# Designing a minibinder against ribonuclease VapC45

A loop tyrosine, flanked by arginines, is the landmark of this site on ribonuclease VapC45 from Streptosporangiaceae. The site also takes in other basic loops, a helix with exposed hydrophobic side chains and the C-terminal segment. None of these binders has been made or assayed, so all structures and outcomes are predictions.

Target sequence: MSPPEQPRRFFVDRSLGRVAVPKLLREAGWDLITLAEHYGVPQDETIEDTRWIEDSAKLGWAVLMKDKRIRYRQAEIAAVIEHQARCFVITRGDLTSAAYAERFITNQQAVFAASNSPGPFIYAVHTDRLERLYPPHA

Starting binder, 81 residues: QEDEDEEDEAEYRARRKREAKRIAAEIRELIERLEDRRARRRFERKLDIFERRINDPQAFYWLMELLVFLRRELREEAARQ

Computed backbone of the complex, before any changes:
């Protein structure tokens, strides 16, 4: 049908932590890199969200993050639009690392399917479904 | 409906509308910086369309997209000079 797919790689934002969530996702077979691995420590803590969003898009990596207030982040949303980033966002800030990872893993088929599409998009990752926050619904 | 972080829907819509109006005002200011008259009119038409629908919950995203494209147009115009 189509040419061989490129490896599906995810850029894991620092908001999901450096250790537990990345480890659980890798154990589930996800190909990922964290901000700490990409930028180094402690630079990962100070790089602006708009910059690493831009970098992820240029590298062809979809983004995993958590942000309770993503709906209000004007600069980050503009960066997603401008650079055609592909973002999957958990909109809860009060879960355990295992629960964050579980949300991504439970939704793995939907996340992987959506990540095959070009950006820009932002999906909220709920317990057992995705909700498209951007682009707006037709 | 599986949003675990419940928000007051009216408060969310009011905030989104205020943000959309602020973005529309910024777009209007930036359009005045375009030297290309055809580009200026194109952005003005889109802004007018979106402002007429400012109460639509999605207007924020339409206006954000317009702002991104307008900033790109301004950068390209500056690069040509």
């Amino acid at each position: 049908m189509s040419p061989p797919e490129q490896p599906r790689r995810f850029f894991v934002d620092r908001s999901l932590g450096r250790v537990a969530v990345p480890k659980l996702l890798r154990e589930a077979g996800w190909d990922l890199i964290t901000l700490a691995e990409h930028y180094g420590v402690p630079q990962d803590e100070t790089i602006e969200d708009t910059r690493w969003i831009e970098d992820s898009a240029k590298l062809g990596w979809a983004v995993l993050m958590k942000d309770k207030r993503i709906r209000y982040r004007q600069a980050e949303i503009a960066a997603v639009i401008e650079h055609q980033a592909r973002c999957f966002v958990i909109t809860r800030g009060d879960l355990t690392s295992a629960a964050y990872a579980e949300r991504f893993i439970t939704n793995q088929q939907a996340v992987f399917a959506a990540s095959n599409s070009p950006g820009p998009f932002i999906y909220a990752v709920h317990t057992d479904r995705l909700e498209r926050l951007y682009p707006p619904h037709a | 409906q599986e949003d675990e972080d419940e928000e007051d829907e009216a408060e969310y819509r009011a905030r989104r509308k205020r943000e959309a109006k602020r973005i529309a005002a910024e777009i209007r200011e930036l359009i005045e910086r375009l030297e290309d008259r055809r580009a200026r009119r194109r952005f003005e038409r889109k802004l007018d369309i979106f402002e007429r629908r400012i109460n639509d919950p999605q207007a924020f995203y339409w206006l954000m997209e317009l702002l991104v494209f307008l900033r790109r147009e301004l950068r390209e115009e500056a690069a040509r000079q």

The binder's acidic N-terminal loop lies near target Arg71 and Arg92, and its first helix meets the landmark, Tyr72. Its third helix spans target Ile77, Ala78, Ile81, Tyr134 and Pro136. Each mutant is made from, and compared with, the best design so far, called the working design.

1. Binder Gln58 to Ser, in helix 3, makes predicted binding much weaker. Glutamine rests against target Pro136 and His137 and hydrogen-bonds to the His137 backbone. The mutant cannot be placed reliably, perhaps because serine is too short to secure this end of the helix.

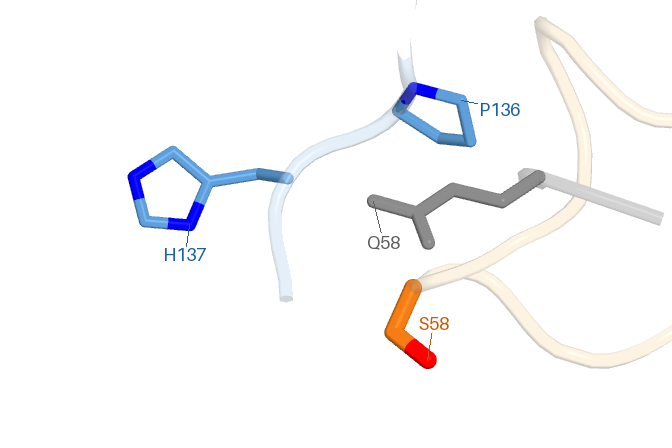
Gln58 to Ser, overlaid on the earlier pose by target Pro136 and His137, with the old side chain gray, the new orange and target residues blue. Here and below, any dashes link polar atoms that lie close in one sampled model; a bond that most other predictions lack is treated as absent in the text.

2. Binder Glu4 to Arg, in the N-terminal loop, leaves predicted binding essentially unchanged. Glutamate lies against target Arg92, whereas arginine only grazes Arg71. Binder Asp3 gains salt bridges to target Arg92 and Arg103, which may compensate. The substitution is not kept.

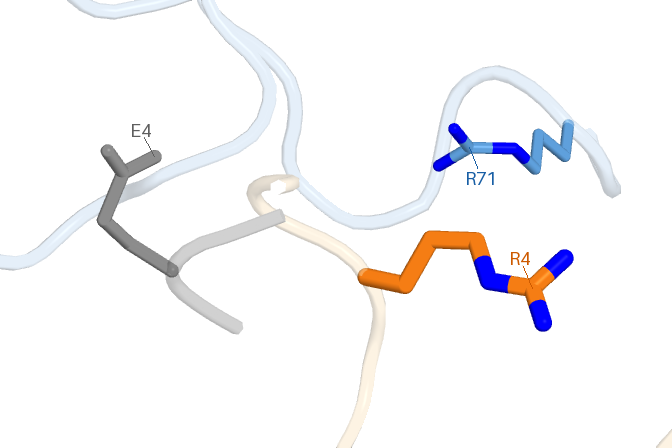
Glu4 to Arg, overlaid on the new pose near target Arg71.

3. Binder Asp3 to Glu is predicted to be helpful. This loop residue trades a salt bridge with target Arg71 for one with Arg103 and a hydrogen bond to Thr127, plausibly through its longer reach. The mutant becomes the working design.

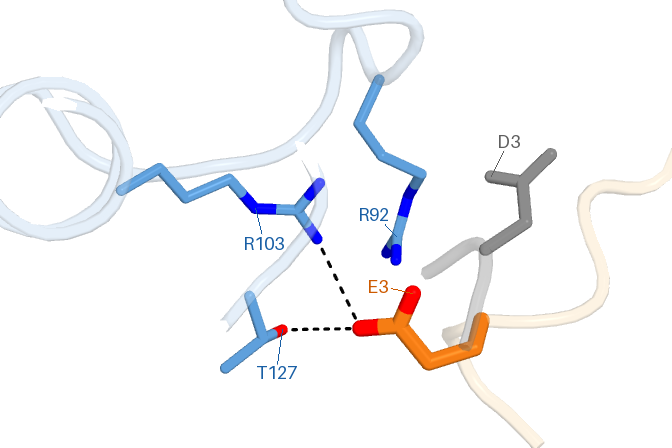
Asp3 to Glu, overlaid on the new pose with target Arg92, Arg103 and Thr127.

4. With binder Tyr61 to Arg, in helix 3, the modelled interface deteriorates sharply. Tyrosine sits against target Tyr134 and Pro136 and hydrogen-bonds to the Arg71 backbone. No dependable binding mode remains, suggesting that a flexible cation cannot replace the ring on this already basic target.

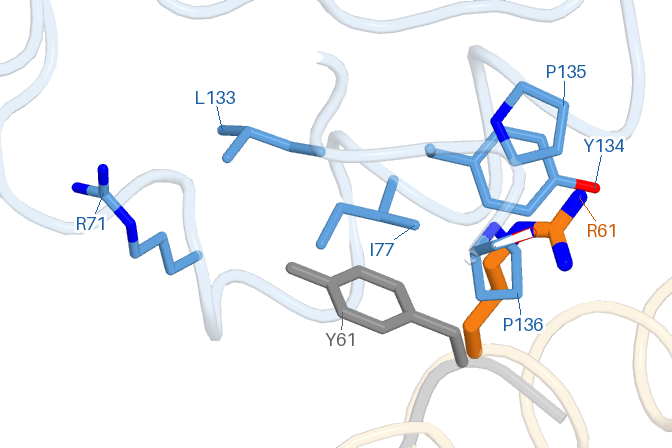
Tyr61 to Arg, overlaid on the earlier pose with target Arg71, Tyr134 and Pro136.

5. Binder Arg15 to Lys, in helix 1, gives stronger predicted binding. Arginine touches target Tyr72 but lies close to the like charge of Arg69. Lysine keeps the Tyr72 contact and adds a hydrogen bond to it, while binder Arg16 gains one to the target Arg71 backbone. Reduced repulsion probably contributes. Lys15 joins the working design.

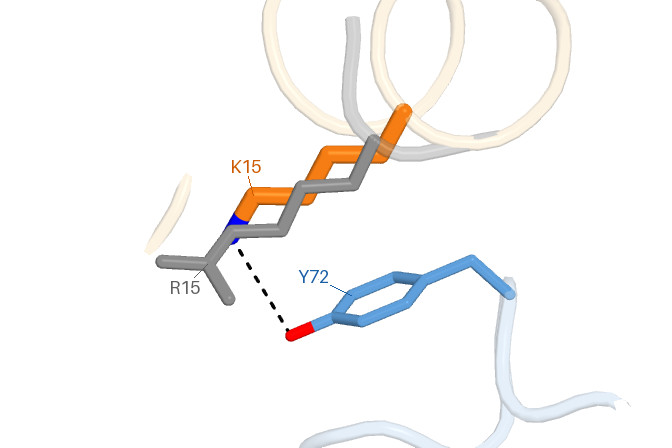
Arg15 to Lys beside target Tyr72.

6. Binder Asp5 to Leu reduces predicted binding. The loop aspartate hydrogen-bonds to target Thr91, which a leucine side chain cannot do, and leucine finds no lasting partner. The target Arg71 backbone also switches its hydrogen bond from binder Arg16 to Tyr61. Asp5 stays.

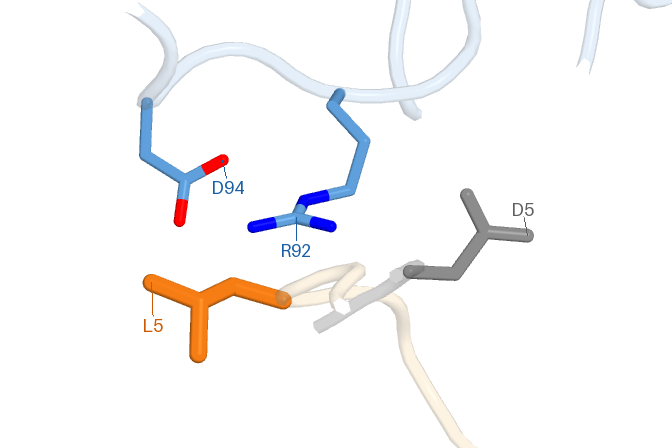
Asp5 to Leu, overlaid on the new pose near target Arg92 and Asp94.

7. Binder Lys15 to Ala is predicted to be harmless, with no real gain, and is not adopted. Alanine still touches target Tyr72, joined by binder Glu19. The hydrogen bonds from binder Lys15 and Arg16 disappear, as does Glu4's contact with target Arg92. Lysine's earlier benefit may therefore come mostly from removing arginine.

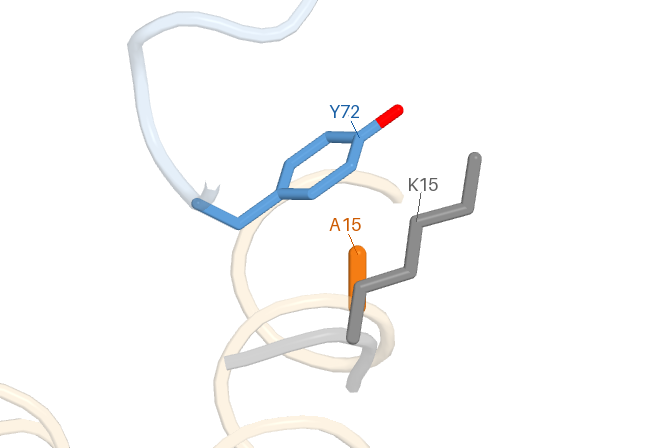
Lys15 to Ala beside target Tyr72.

8. After binder Met64 to Val, in helix 3, predicted binding is far weaker. Methionine spreads over Gln74, Ile77 and Ala78 of the target helix, while the mutant has no trustworthy placement. Valine's short, branched shape may suit neither that surface nor its own helix.

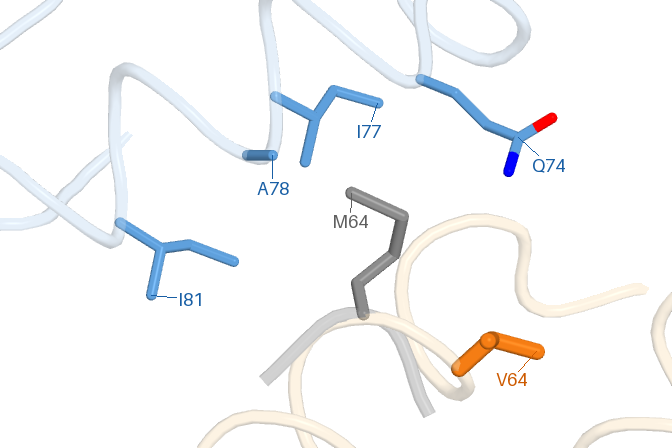
Met64 to Val facing target Gln74, Ile77, Ala78 and Ile81.

9. Binder Phe60 to Leu, also in helix 3, is predicted to be very harmful. The ring bridges target Tyr72 and Ile77, and with leucine the complex becomes uncertain. Hydrophobicity alone seems insufficient without the broad aromatic face.

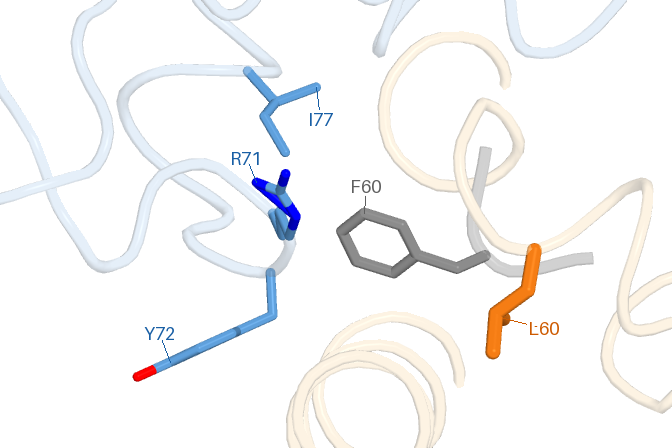
Phe60 to Leu, overlaid on the earlier pose with target Arg71, Tyr72 and Ile77.

10. Binder Glu2 to Ile weakens predicted binding. Glutamate touches target His126, whereas isoleucine holds nothing consistently. Binder Glu4 also leaves target Arg92, and binder Tyr61 replaces Arg16 at the target Arg71 backbone. A less acidic loop may be less attracted to this basic region.

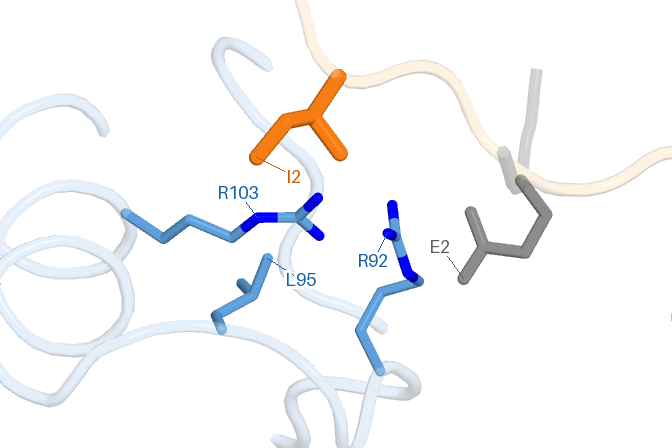
Glu2 to Ile, overlaid on the new pose near target Arg92, Leu95 and Arg103.

11. With binder Glu65 to Tyr, in helix 3, predicted binding is greatly reduced. Glutamate lies along target Ile81 and Tyr134 and hydrogen-bonds to the latter. The mutant does not dock convincingly, possibly because the bulky ring cannot reproduce that geometry.

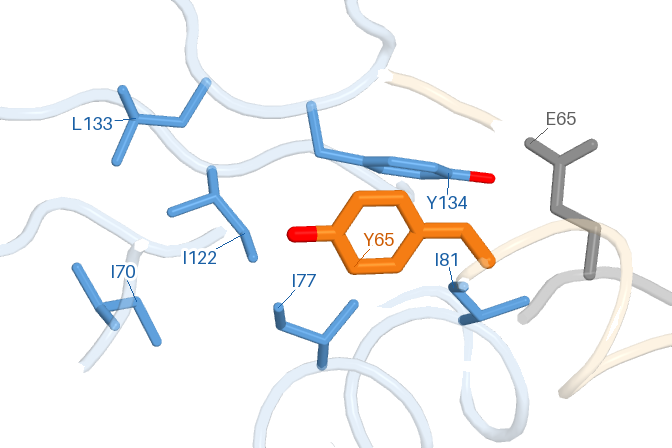
Glu65 to Tyr, overlaid on the earlier pose with target Ile77, Ile81 and Tyr134.

12. Binder Glu4 to Ala is predicted to be harmful. Contact with target Arg92 dwindles to a brush, and binder Arg16 loses its hydrogen bond. A new salt bridge from binder Glu6 to target Arg129 apparently does not make up the difference.

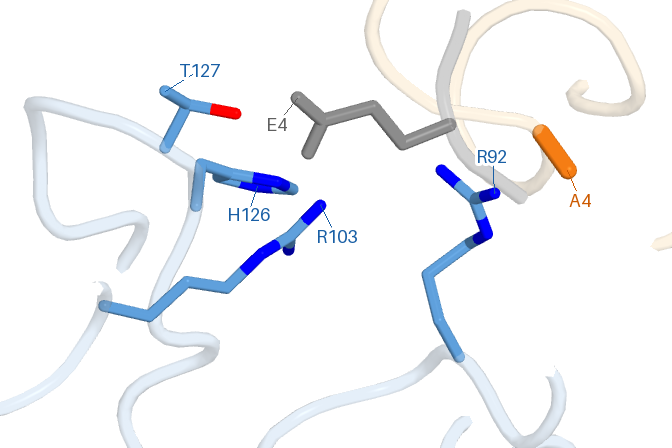
Glu4 to Ala with target Arg92, Arg103, His126 and Thr127.

13. Binder Glu4 to Arg, now alongside Glu3 and Lys15, makes predicted binding much weaker. The new cation sits near target Arg92, where repulsion is likely. Binder Asp5 gains a salt bridge to that arginine, but binder Arg16 loses its hydrogen bond. The same substitution is neutral in mutant 2, so its cost appears to depend on the surrounding sequence.

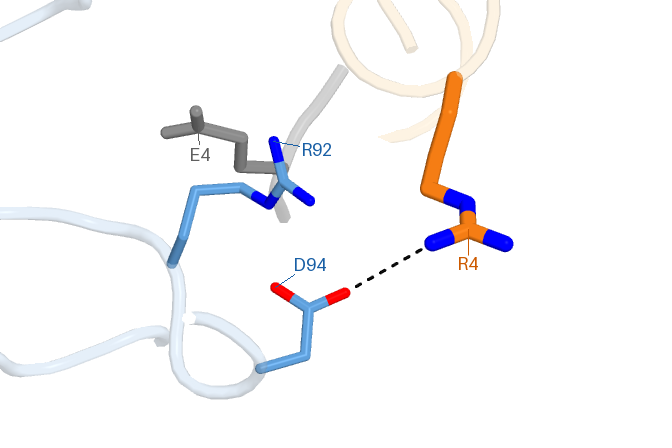
Glu4 to Arg, overlaid on the new pose near target Arg92 and Asp94.

14. For binder Glu65 to Ser, the modelled interface deteriorates severely, and no reliable arrangement emerges. Serine probably cannot reach target Ile81 and Tyr134. Since tyrosine also fares badly, both glutamate's length and its carboxylate may matter.

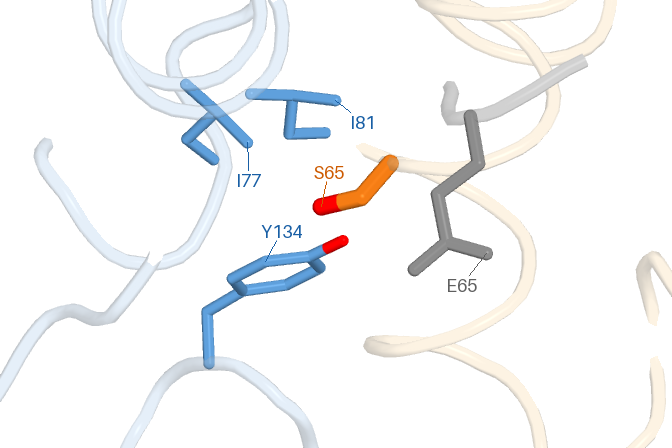
Glu65 to Ser, overlaid on the earlier pose with target Ile77, Ile81 and Tyr134.

15. Binder Met64 to Ser reduces predicted binding. Serine retains target Ile77 but gives up Gln74 and Ala78. Binder Phe60 and Tyr61 gain contacts, while Lys15 and Arg16 lose their hydrogen bonds. Serine costs less than the larger valine, so shape, as well as size, seems to count.

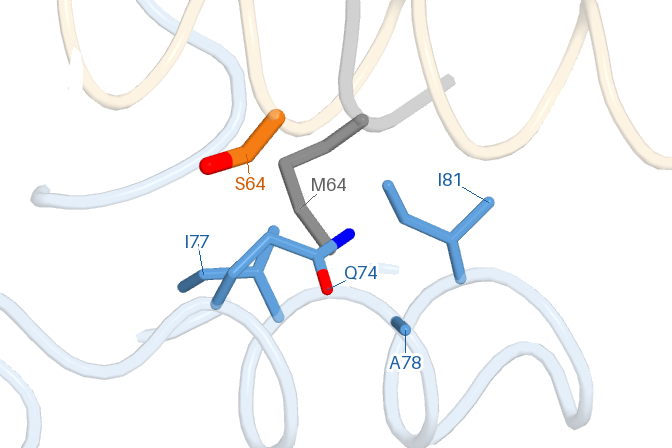
Met64 to Ser facing target Gln74, Ile77, Ala78 and Ile81.

16. With binder Glu2 to Arg, predicted binding is weaker. The contact with target His126 goes unreplaced, binder Arg16 loses its hydrogen bond, and binder Glu65 slips off target Ile81. As with isoleucine, losing the negative charge is a plausible cause.

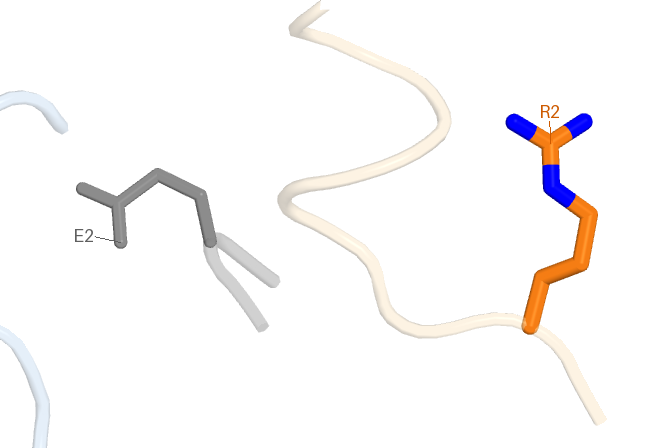
Glu2 to Arg, overlaid on the new pose, with no target residue near enough to draw.

17. Binder Glu2 to Tyr, Asp5 to Ser and Phe60 to Met are together predicted to be harmful. The loop positions release target His126 and Thr91, and methionine meets Arg71 and Gln74 instead of Tyr72 and Ile77. The binder shifts, bringing its Tyr61 onto target Ile77 and Leu133 but losing contacts at Ile81 and Glu82. No single substitution can be blamed.

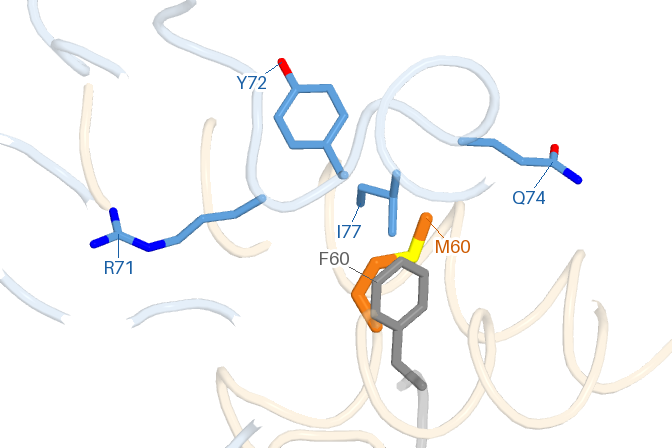
Phe60 to Met with target Arg71, Tyr72, Gln74 and Ile77.

18. With binder Glu3 to Asp, Arg52 to Gly and Gln58 to Asn combined, the modelled interface improves. In the working design, Glu3 no longer has a stable partner and Gln58 touches only target Pro136. Asp3 just brushes target Arg92, and position 52, in helix 2, makes no lasting target contact either way. Asn58 keeps Pro136 and restores the hydrogen bond to the His137 backbone. That bond could explain the gain, but no mutant isolates it. All three substitutions are kept.

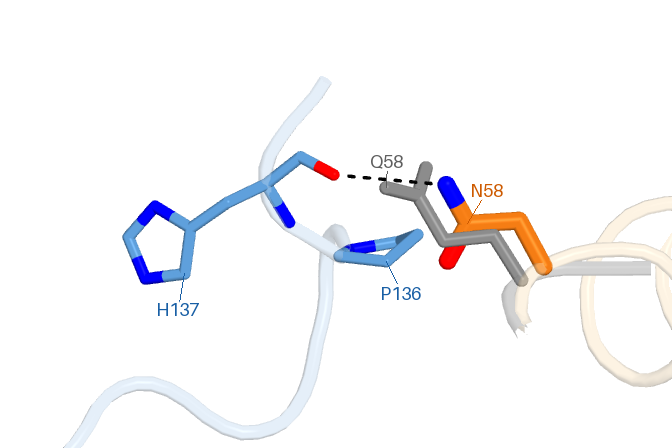
Gln58 to Asn beside target Pro136 and His137.

Mutant 18 is the best overall, with a confidently modelled interface and far stronger predicted binding than the start. Position 3 is back to aspartate, so the net substitutions are Arg15 to Lys, Arg52 to Gly and Gln58 to Asn.

Final binder: QEDEDEEDEAEYRAKRKREAKRIAAEIRELIERLEDRRARRRFERKLDIFEGRINDPNAFYWLMELLVFLRRELREEAARQ

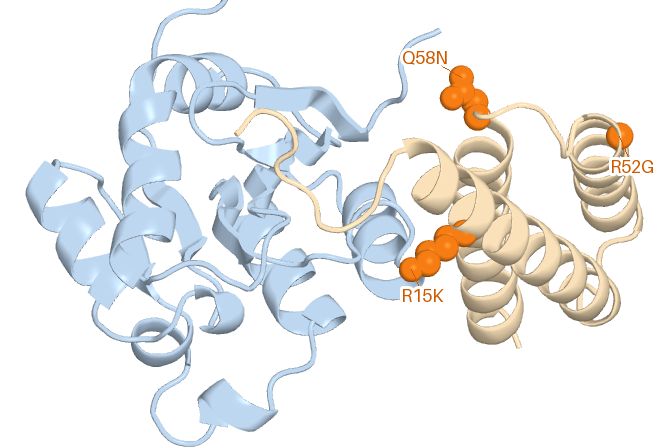
The final complex, with the target pale blue, the binder pale orange and side chains that differ from the start as orange spheres.

The predictions favor an interface carried by binder helix 3. They prefer aromatic Phe60 against target Tyr72 and Ile77, aromatic Tyr61 against Tyr134 and Pro136, long, flexible Met64 across the target helix, and Glu65 hydrogen-bonded to Tyr134. Binder position 58 suits an amide that can reach the target His137 backbone. Binder Tyr12, Val68 and Arg75 also contact the target, but their importance is untested.

Around that core, the predictions favor lysine or alanine over arginine at binder position 15, and acidic side chains at positions 2, 4 and 5. In the final model, binder Glu4 and Asp5 form salt bridges with target Arg92 and Arg71, respectively. The changes to avoid are hydrophobic or positive replacements for those loop acids, serine at 58, and loss of the rings, reach or carboxylate in helix 3, even through conservative-looking swaps such as Phe60 to Leu.